The surface this binder covers is a patch of beta strands and neighbouring loops, where hydrophobic side chains lie among polar ones. It belongs to a bacterial CarD-like/TRCF RNAP-interacting domain-containing protein.

Target sequence: MNVKFKVGEKVIYPNHGIALIEEITQHTIEGKEKLFYSLRVLANNSLVMVPTANVKSVGLRNIISKRDVSKLYKILRNGNIETSSNWKGRFKENSTRMQSGSIYEAAEVLKCLFYLSQQKPLSYREKRMMERAKYLIVSEIAEVKKQPMEKVEEKIEKALNASLRLMTEH

Starting binder, a minibinder of 63 residues: MEIYKKGLYKIQAFSKGEVYILAKEVEKDLNEKEMIQFTRELFIDLFGVYDFDKDTLKIIKLN

The two are predicted to dock like this:
Amino acid sequence: MNVKFKVGEKVIYPNHGIALIEEITQHTIEGKEKLFYSLRVLANNSLVMVPTANVKSVGLRNIISKRDVSKLYKILRNGNIETSSNWKGRFKENSTRMQSGSIYEAAEVLKCLFYLSQQKPLSYREKRMMERAKYLIVSEIAEVKKQPMEKVEEKIEKALNASLRLMTEH
Amino acid sequence: MEIYKKGLYKIQAFSKGEVYILAKEVEKDLNEKEMIQFTRELFIDLFGVYDFDKDTLKIIKLN
Repeated sequence: MNVKFKVGEKVIYPNHGIALIEEITQHTIEGKEKLFYSLRVLANNSLVMVPTANVKSVGLRNIISKRDVSKLYKILRNGNIETSSNWKGRFKENSTRMQSGSIYEAAEVLKCLFYLSQQKPLSYREKRMMERAKYLIVSEIAEVKKQPMEKVEEKIEKALNASLRLMTEH
Repeated sequence: MEIYKKGLYKIQAFSKGEVYILAKEVEKDLNEKEMIQFTRELFIDLFGVYDFDKDTLKIIKLN
């Protein structure tokens, strides 16, 4: 029985952010004993139990490095904002990106929705997605950098505005 | 009509031979239809599972 993560470790749960591994427990399911991570999703305090064998299929990952944070800020400010899709195809693509568990995909979603929000009010679903993308990015950076989320949010907004200025220079 | 009183629940079901388990606070009393819909929304949100086997659904109040 091989386990990837340890009790007390923080991991990333796709589309939900930081989760704390509180326990590794054994449960008998249909006569067979299986090991489970008990994960506490910090955003909403949900408890989720994931079989240790399903870590990869669920998409659990380690928190990113400080080097990755620097790369992430560069991506957020680079002025490359995808705006070409119709709104229906765009929403579906952004939803898929959010489910990937990649912070870089969440950054692309955030850039897209931030730009659109400057043009006209977002729909309810788009607004919620933008807020979630921002939360995912801000919370993970704050964890890595040991900074208040408020300070990280300010830096993210500066990066997004820089990206917007570069794009509008066409 | 069965009623799920407000409280903490352990919810378990299978999808395509895999077991999915969560614990979640239910914030108000729910009837059976509401609880099943609540469970469907949770499974989609937390696991990306759209098609759990309703016959395997187990809902246990923890408190």

Every structure and every effect on binding here is computed rather than measured. At the start, the binder's second strand pairs with the target's backbone at Leu47 and Met49, while its helix meets the target's Tyr13, His16 and Val48. Each round makes replacements in the template, the best binder so far, and is compared with it.

In the binder's strands, Gln12 grazes target Ile29, Glu18 hydrogen-bonds to target Asn54, and Ala23 pairs with target Leu47. Would asparagine in place of Gln12, methionine in place of Glu18 and glycine in place of Ala23 make a stronger or a weaker candidate?

Prediction: Weaker, it seems, with no reliable pose. Glycine may loosen the pairing strand, but the three effects cannot be separated.

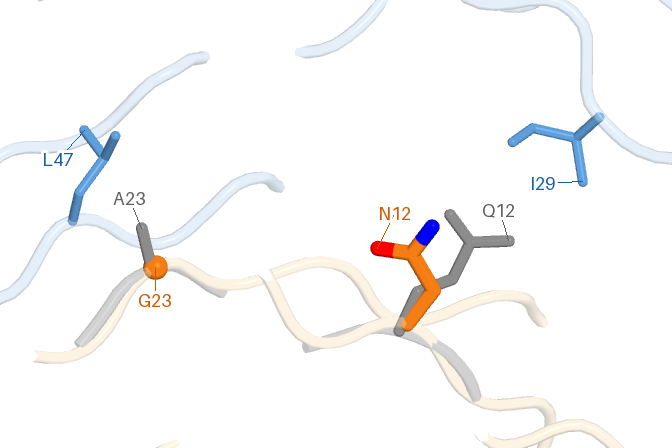
Glycine in place of Ala23 and asparagine in place of Gln12, laid onto the template's pose near target Ile29 and Leu47, with old side chains gray, new ones orange and target residues blue. Dashes in these pictures mark polar contacts in a single prediction; the text follows the consensus of the predictions, so the two can differ.

Ile21, on the binder's second strand, rests against target Phe36 and Met49 and shares backbone hydrogen bonding with the latter. Could methionine in place of Ile21 give a tighter hold?

Prediction: Yes, a far tighter hold, and this becomes the template. Met21 keeps those contacts and also reaches target His27, while binder Lys10 now meets target Met49. A longer, flexible side chain probably fills this hydrophobic patch more completely.

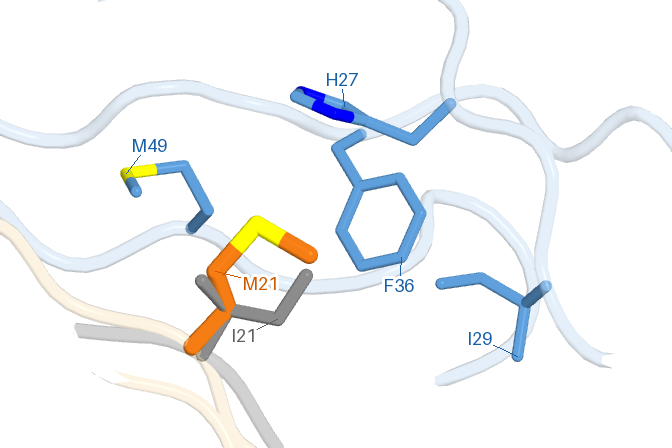
Methionine in place of Ile21, with target His27, Ile29, Phe36 and Met49.

Binder Tyr20 has no lasting target contact, and Ala23 pairs with target Leu47. On the helix, Leu46 touches target Ser46 and Val48 and makes a backbone hydrogen bond to target Tyr13. How does binding shift, if at all, with histidine in place of Tyr20, glutamine in place of Ala23 and methionine in place of Leu46?

Prediction: It shifts upward, and all three are carried forward. His20 and Gln23 behave like their predecessors, while Met46 keeps the backbone bond and now leans on target His16 and Val41. Binder Leu22 gains target Val48, and Lys10 leaves target Met49. The repacking may help, though no single replacement can take the credit.

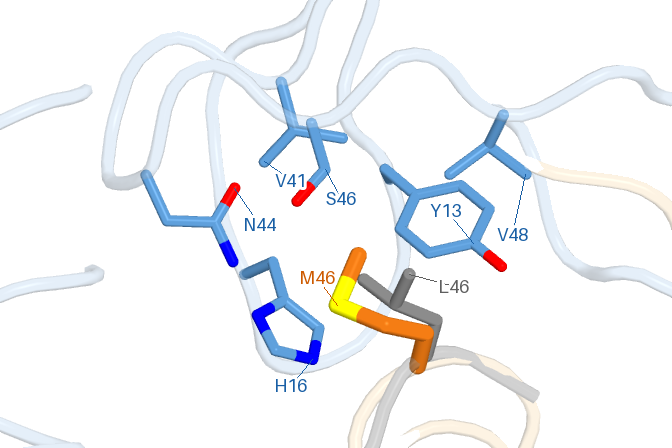
Methionine in place of Leu46, with target Tyr13, His16, Val41 and Val48.

Binder Gln23 pairs with target Leu47, the backbone of Asp45 bonds to target His16, and Met46 lies against target His16 and Val41. Would arginine in place of both Gln23 and Asp45, with glutamine in place of Met46, make a stronger or a weaker candidate?

Prediction: Much weaker, it seems, and no dependable pose emerges. Positive charge near target Arg132 and lost hydrophobic packing are both plausible causes.

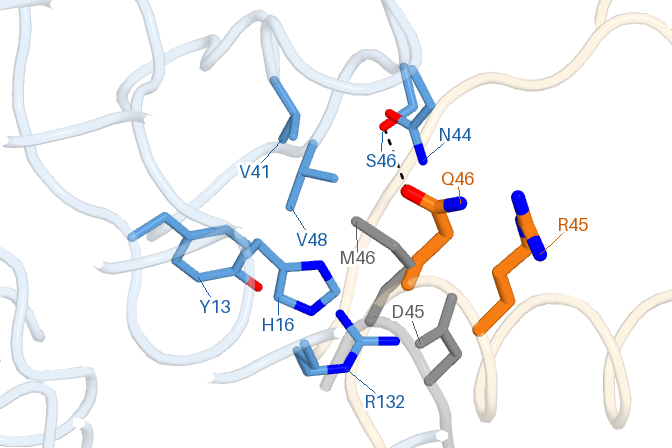
Glutamine in place of Met46 and arginine in place of Asp45, with target Tyr13, His16, Val41 and Arg132.

Could aspartate in place of Met46, the helix residue touching target Tyr13, His16 and Val41, tighten the hold?

Prediction: No, a far looser hold. The pose shifts, and Asp46 keeps the backbone bond to target Tyr13 but trades His16 and Val41 for Val48. A short, charged group probably pays dearly for shedding water here.

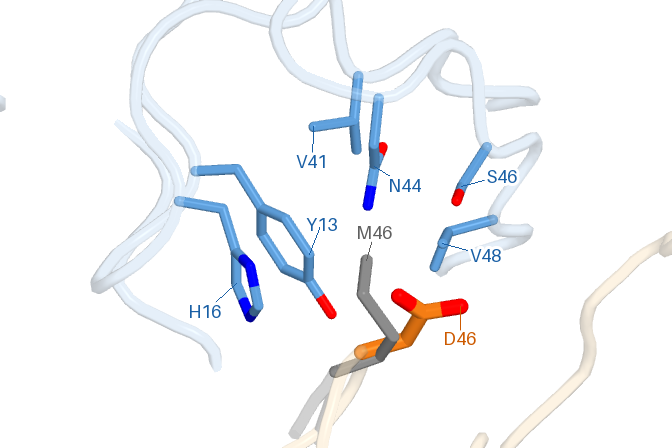
Aspartate in place of Met46, with target Tyr13, His16, Val41 and Val48.

Binder Met21 spans target His27, Phe36 and Met49, and Lys24, further along the strand, hydrogen-bonds to target Ser46. Which way does binding move with alanine in place of Met21 and glutamate in place of Lys24?

Prediction: It moves downward. Glu24 still bonds to target Ser46, but Ala21 retains only target Met49. Binder Val19 loses target Ile29, although Lys10 regains target Met49. The underfilled patch is the likelier cause, though glutamate may contribute.

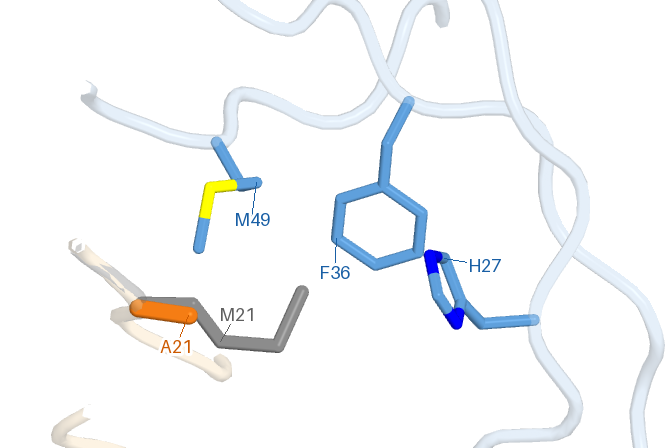
Alanine in place of Met21, with target His27, Phe36 and Met49.

Binder Leu22 sits against target Val48, and the backbone of Asp45 bonds to target His16. Would tyrosine in place of Leu22 and glutamate in place of Asp45 make a stronger or a weaker candidate?

Prediction: Far weaker, it seems. Yet Tyr22 touches target Ser46, Leu47 and Val48 and takes over the Ser46 hydrogen bond from binder Lys24, while Glu45 keeps its backbone bond and presses against target His16. The ring may crowd the paired strands; added contacts need not mean a better fit.

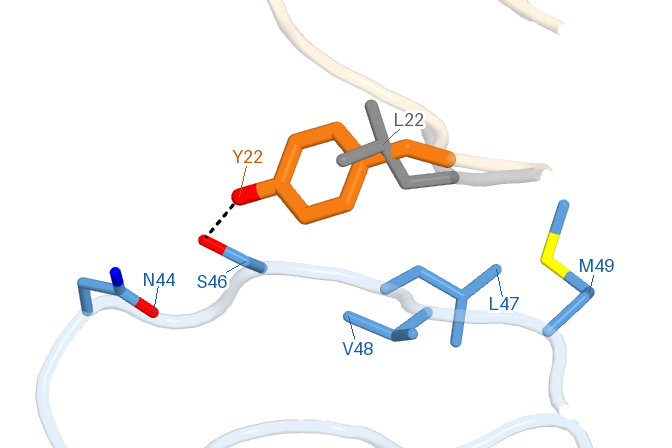
Tyrosine in place of Leu22, with target Ser46, Leu47 and Val48.

Binder Glu18 bonds to target Asn54, and Met46 meets target Tyr13, His16 and Val41. Could isoleucine in place of Glu18 and glutamate in place of Met46 give a tighter hold?

Prediction: No, a much looser one. The binder docks differently, with Ile18 on target Val58 and Glu46 hydrogen-bonded to target Asn44. This fits the idea that charge is unwelcome at position 46, although the lost Asn54 bond could also matter.

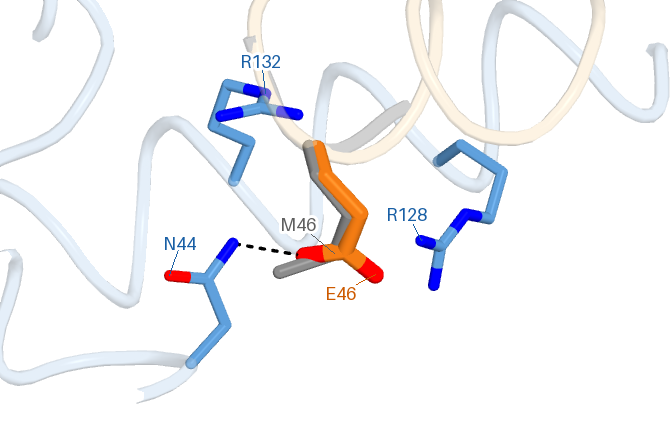
Glutamate in place of Met46, with the old binder laid onto the new pose near target Asn44, Arg128 and Arg132.

Lys10, on the binder's first strand, brushes target His27, while Glu18 bonds to target Asn54 and Met46 rests on target His16 and Val41. How does binding shift with leucine in place of Lys10 and arginine in place of both Glu18 and Met46?

Prediction: It shifts sharply downward, leaving no trustworthy pose. Positive charge may suit position 46 no better than negative, but the other replacements cloud the answer.

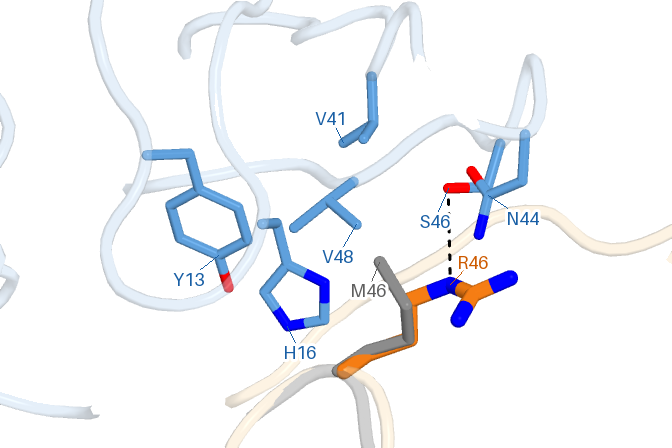
Arginine in place of Met46, with target Tyr13, His16, Val41 and Val48.

Binder Phe14 covers target Ile29 and Glu30, Glu18 bonds to target Asn54, and Met21 spans target His27, Phe36 and Met49. Would isoleucine in place of Phe14, serine in place of Glu18 and arginine in place of Met21 make a stronger or a weaker candidate?

Prediction: Considerably weaker, it seems. In a different pose, Ile14 has no consistent partner, Ser18 bonds to target Tyr13, and Arg21 pairs with target Leu47 rather than Met49. Disturbing two hydrophobic contacts together may let the strand slip.

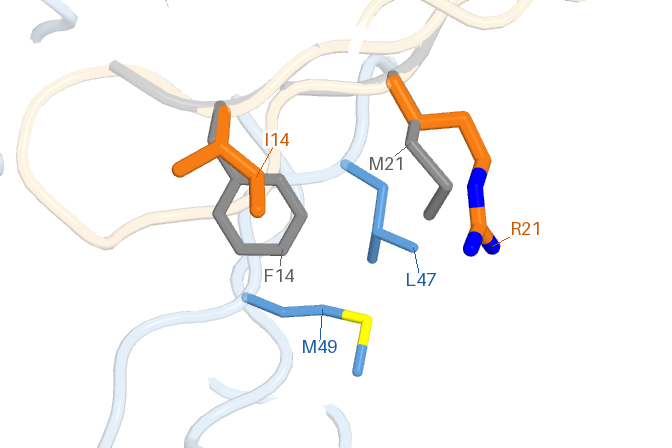
Arginine in place of Met21 and isoleucine in place of Phe14, with the old binder laid onto the new pose near target Leu47 and Met49.

Could phenylalanine in place of Leu22, the strand residue beside target Val48, tighten the hold?

Prediction: No, a far looser hold. Phe22 still touches target Val48, so the contacts do not explain the drop. Taken with the tyrosine result, it suggests that a rigid ring fits poorly here.

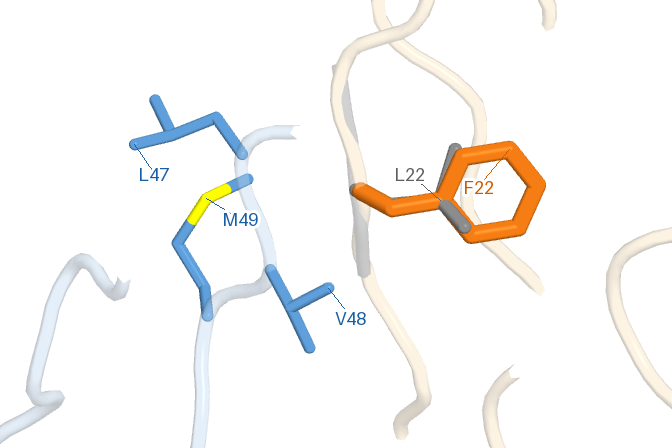
Phenylalanine in place of Leu22, with target Leu47, Val48 and Met49.

Binder Leu22 touches target Val48, and Lys24 hydrogen-bonds to target Ser46. What happens to binding with methionine in place of Leu22 and leucine in place of Lys24?

Prediction: It shifts upward, and both enter the template. Met22 stays on target Val48, while Leu24 gives up the hydrogen bond and only skims target Ser46. That bond appears dispensable, but the contacts leave the gain unexplained.

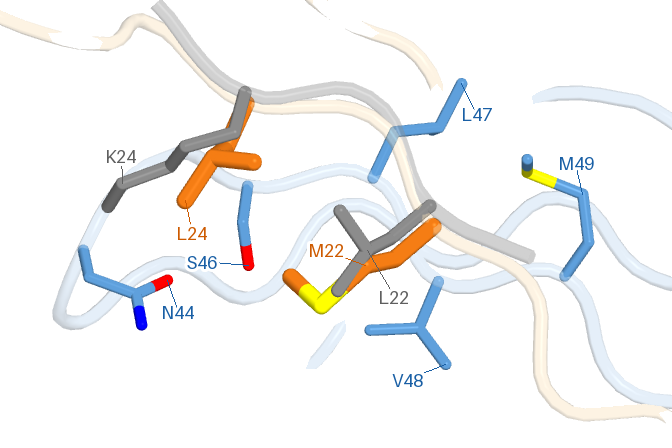
Methionine in place of Leu22 and leucine in place of Lys24, with target Ser46, Leu47 and Val48.

Binder Met22 lies on target Val48, and Met46 now meets target Tyr13 and His16. Would leucine in place of Met22 and phenylalanine in place of Met46 make a stronger or a weaker candidate?

Prediction: Weaker, it seems. Phe46 keeps those contacts and adds target Val48, which Leu22 only grazes. Binder Leu24 settles on target Ser46, and Gln23 loses a contact with target Met49. The ring may nudge the strand aside, though this round alone cannot assign blame.

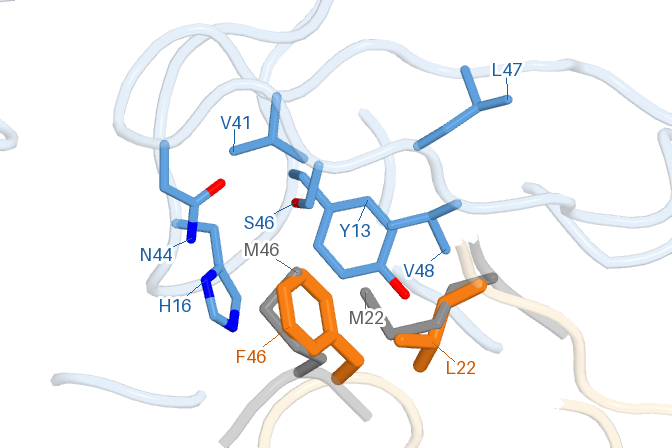
Phenylalanine in place of Met46 and leucine in place of Met22, with target Tyr13, His16, Ser46 and Val48.

Could serine in place of Met21, which lies across target His27, Phe36 and Met49, give a tighter hold?

Prediction: No, a much looser hold, with no convincing pose. A small polar side chain presumably leaves the patch bare, and backbone pairing alone seems unable to compensate.

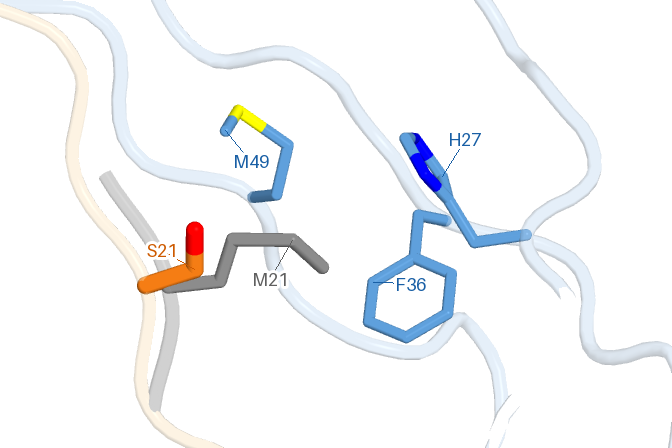
Serine in place of Met21, laid onto the template's pose near target His27, Phe36 and Met49.

Binder Val19 touches target Ile29 and Phe36, next to Met21 on target His27, Phe36 and Met49. How does binding shift with lysine in place of Val19 and arginine in place of Met21?

Prediction: It shifts steeply downward, and the pose is uncertain. Both side chains are long, but their charged tips probably suit this hydrophobic surface poorly.

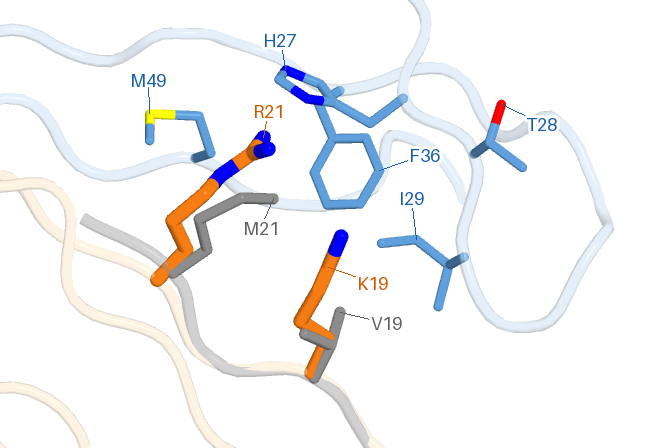
Arginine in place of Met21 and lysine in place of Val19, laid onto the template's pose near target His27, Ile29, Phe36 and Met49.

Would leucine in place of Met22, which rests on target Val48, make a stronger or a weaker candidate on its own?

Prediction: Neither; it seems equivalent, and the template keeps Met22. Leu22 touches the same valine, and binder Leu24 settles on target Ser46. By inference, Leu24 accounts for the gain when it arrives with Met22, and Phe46 for the loss when it accompanies Leu22.

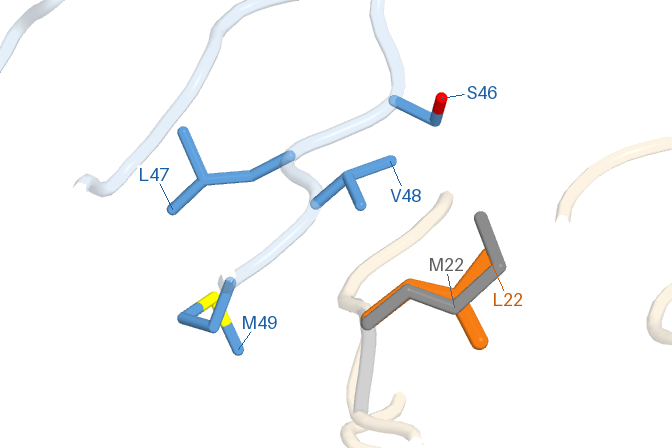
Leucine in place of Met22, with target Ser46, Leu47, Val48 and Met49.

The best design overall is therefore the template from round twelve, carrying His20, Met21, Met22, Gln23, Leu24 and Met46. It has a confidently modelled interface and is predicted to bind far better than the starting binder.

Final sequence: MEIYKKGLYKIQAFSKGEVHMMQLEVEKDLNEKEMIQFTRELFIDMFGVYDFDKDTLKIIKLN

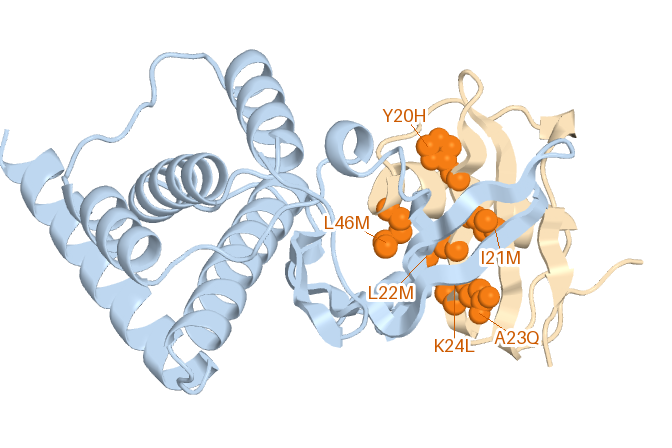
The whole final complex, with the target pale blue, the binder pale orange and the side chains that differ from the start as orange spheres.

What does this target want from a binder? The predictions favor a strand that pairs through binder positions 21 and 23 with target Met49 and Leu47. Position 21 has the clearest preference, a long, flexible hydrophobic side chain reaching target His27, Phe36 and Met49. Methionine beats isoleucine there, and every variant with a small or charged residue fares worse. Binder Phe14 and Val19 extend the hydrophobic cover over target Ile29, and Glu18 bonds to target Asn54, though none is tested alone.

Beside target Val48, the predictions favor methionine or leucine at binder position 22 and disfavor aromatic rings. At position 24, leucine is preferred to lysine despite the lost hydrogen bond. On the helix, they favor a non-aromatic hydrophobic residue at position 46, near target Tyr13 and His16. It is flanked by binder Phe47, on target Val48, and Asp45, which forms a salt bridge with target Arg132 in the final model. Above all, the predictions argue against charge at positions 21 and 46 and a ring at position 22.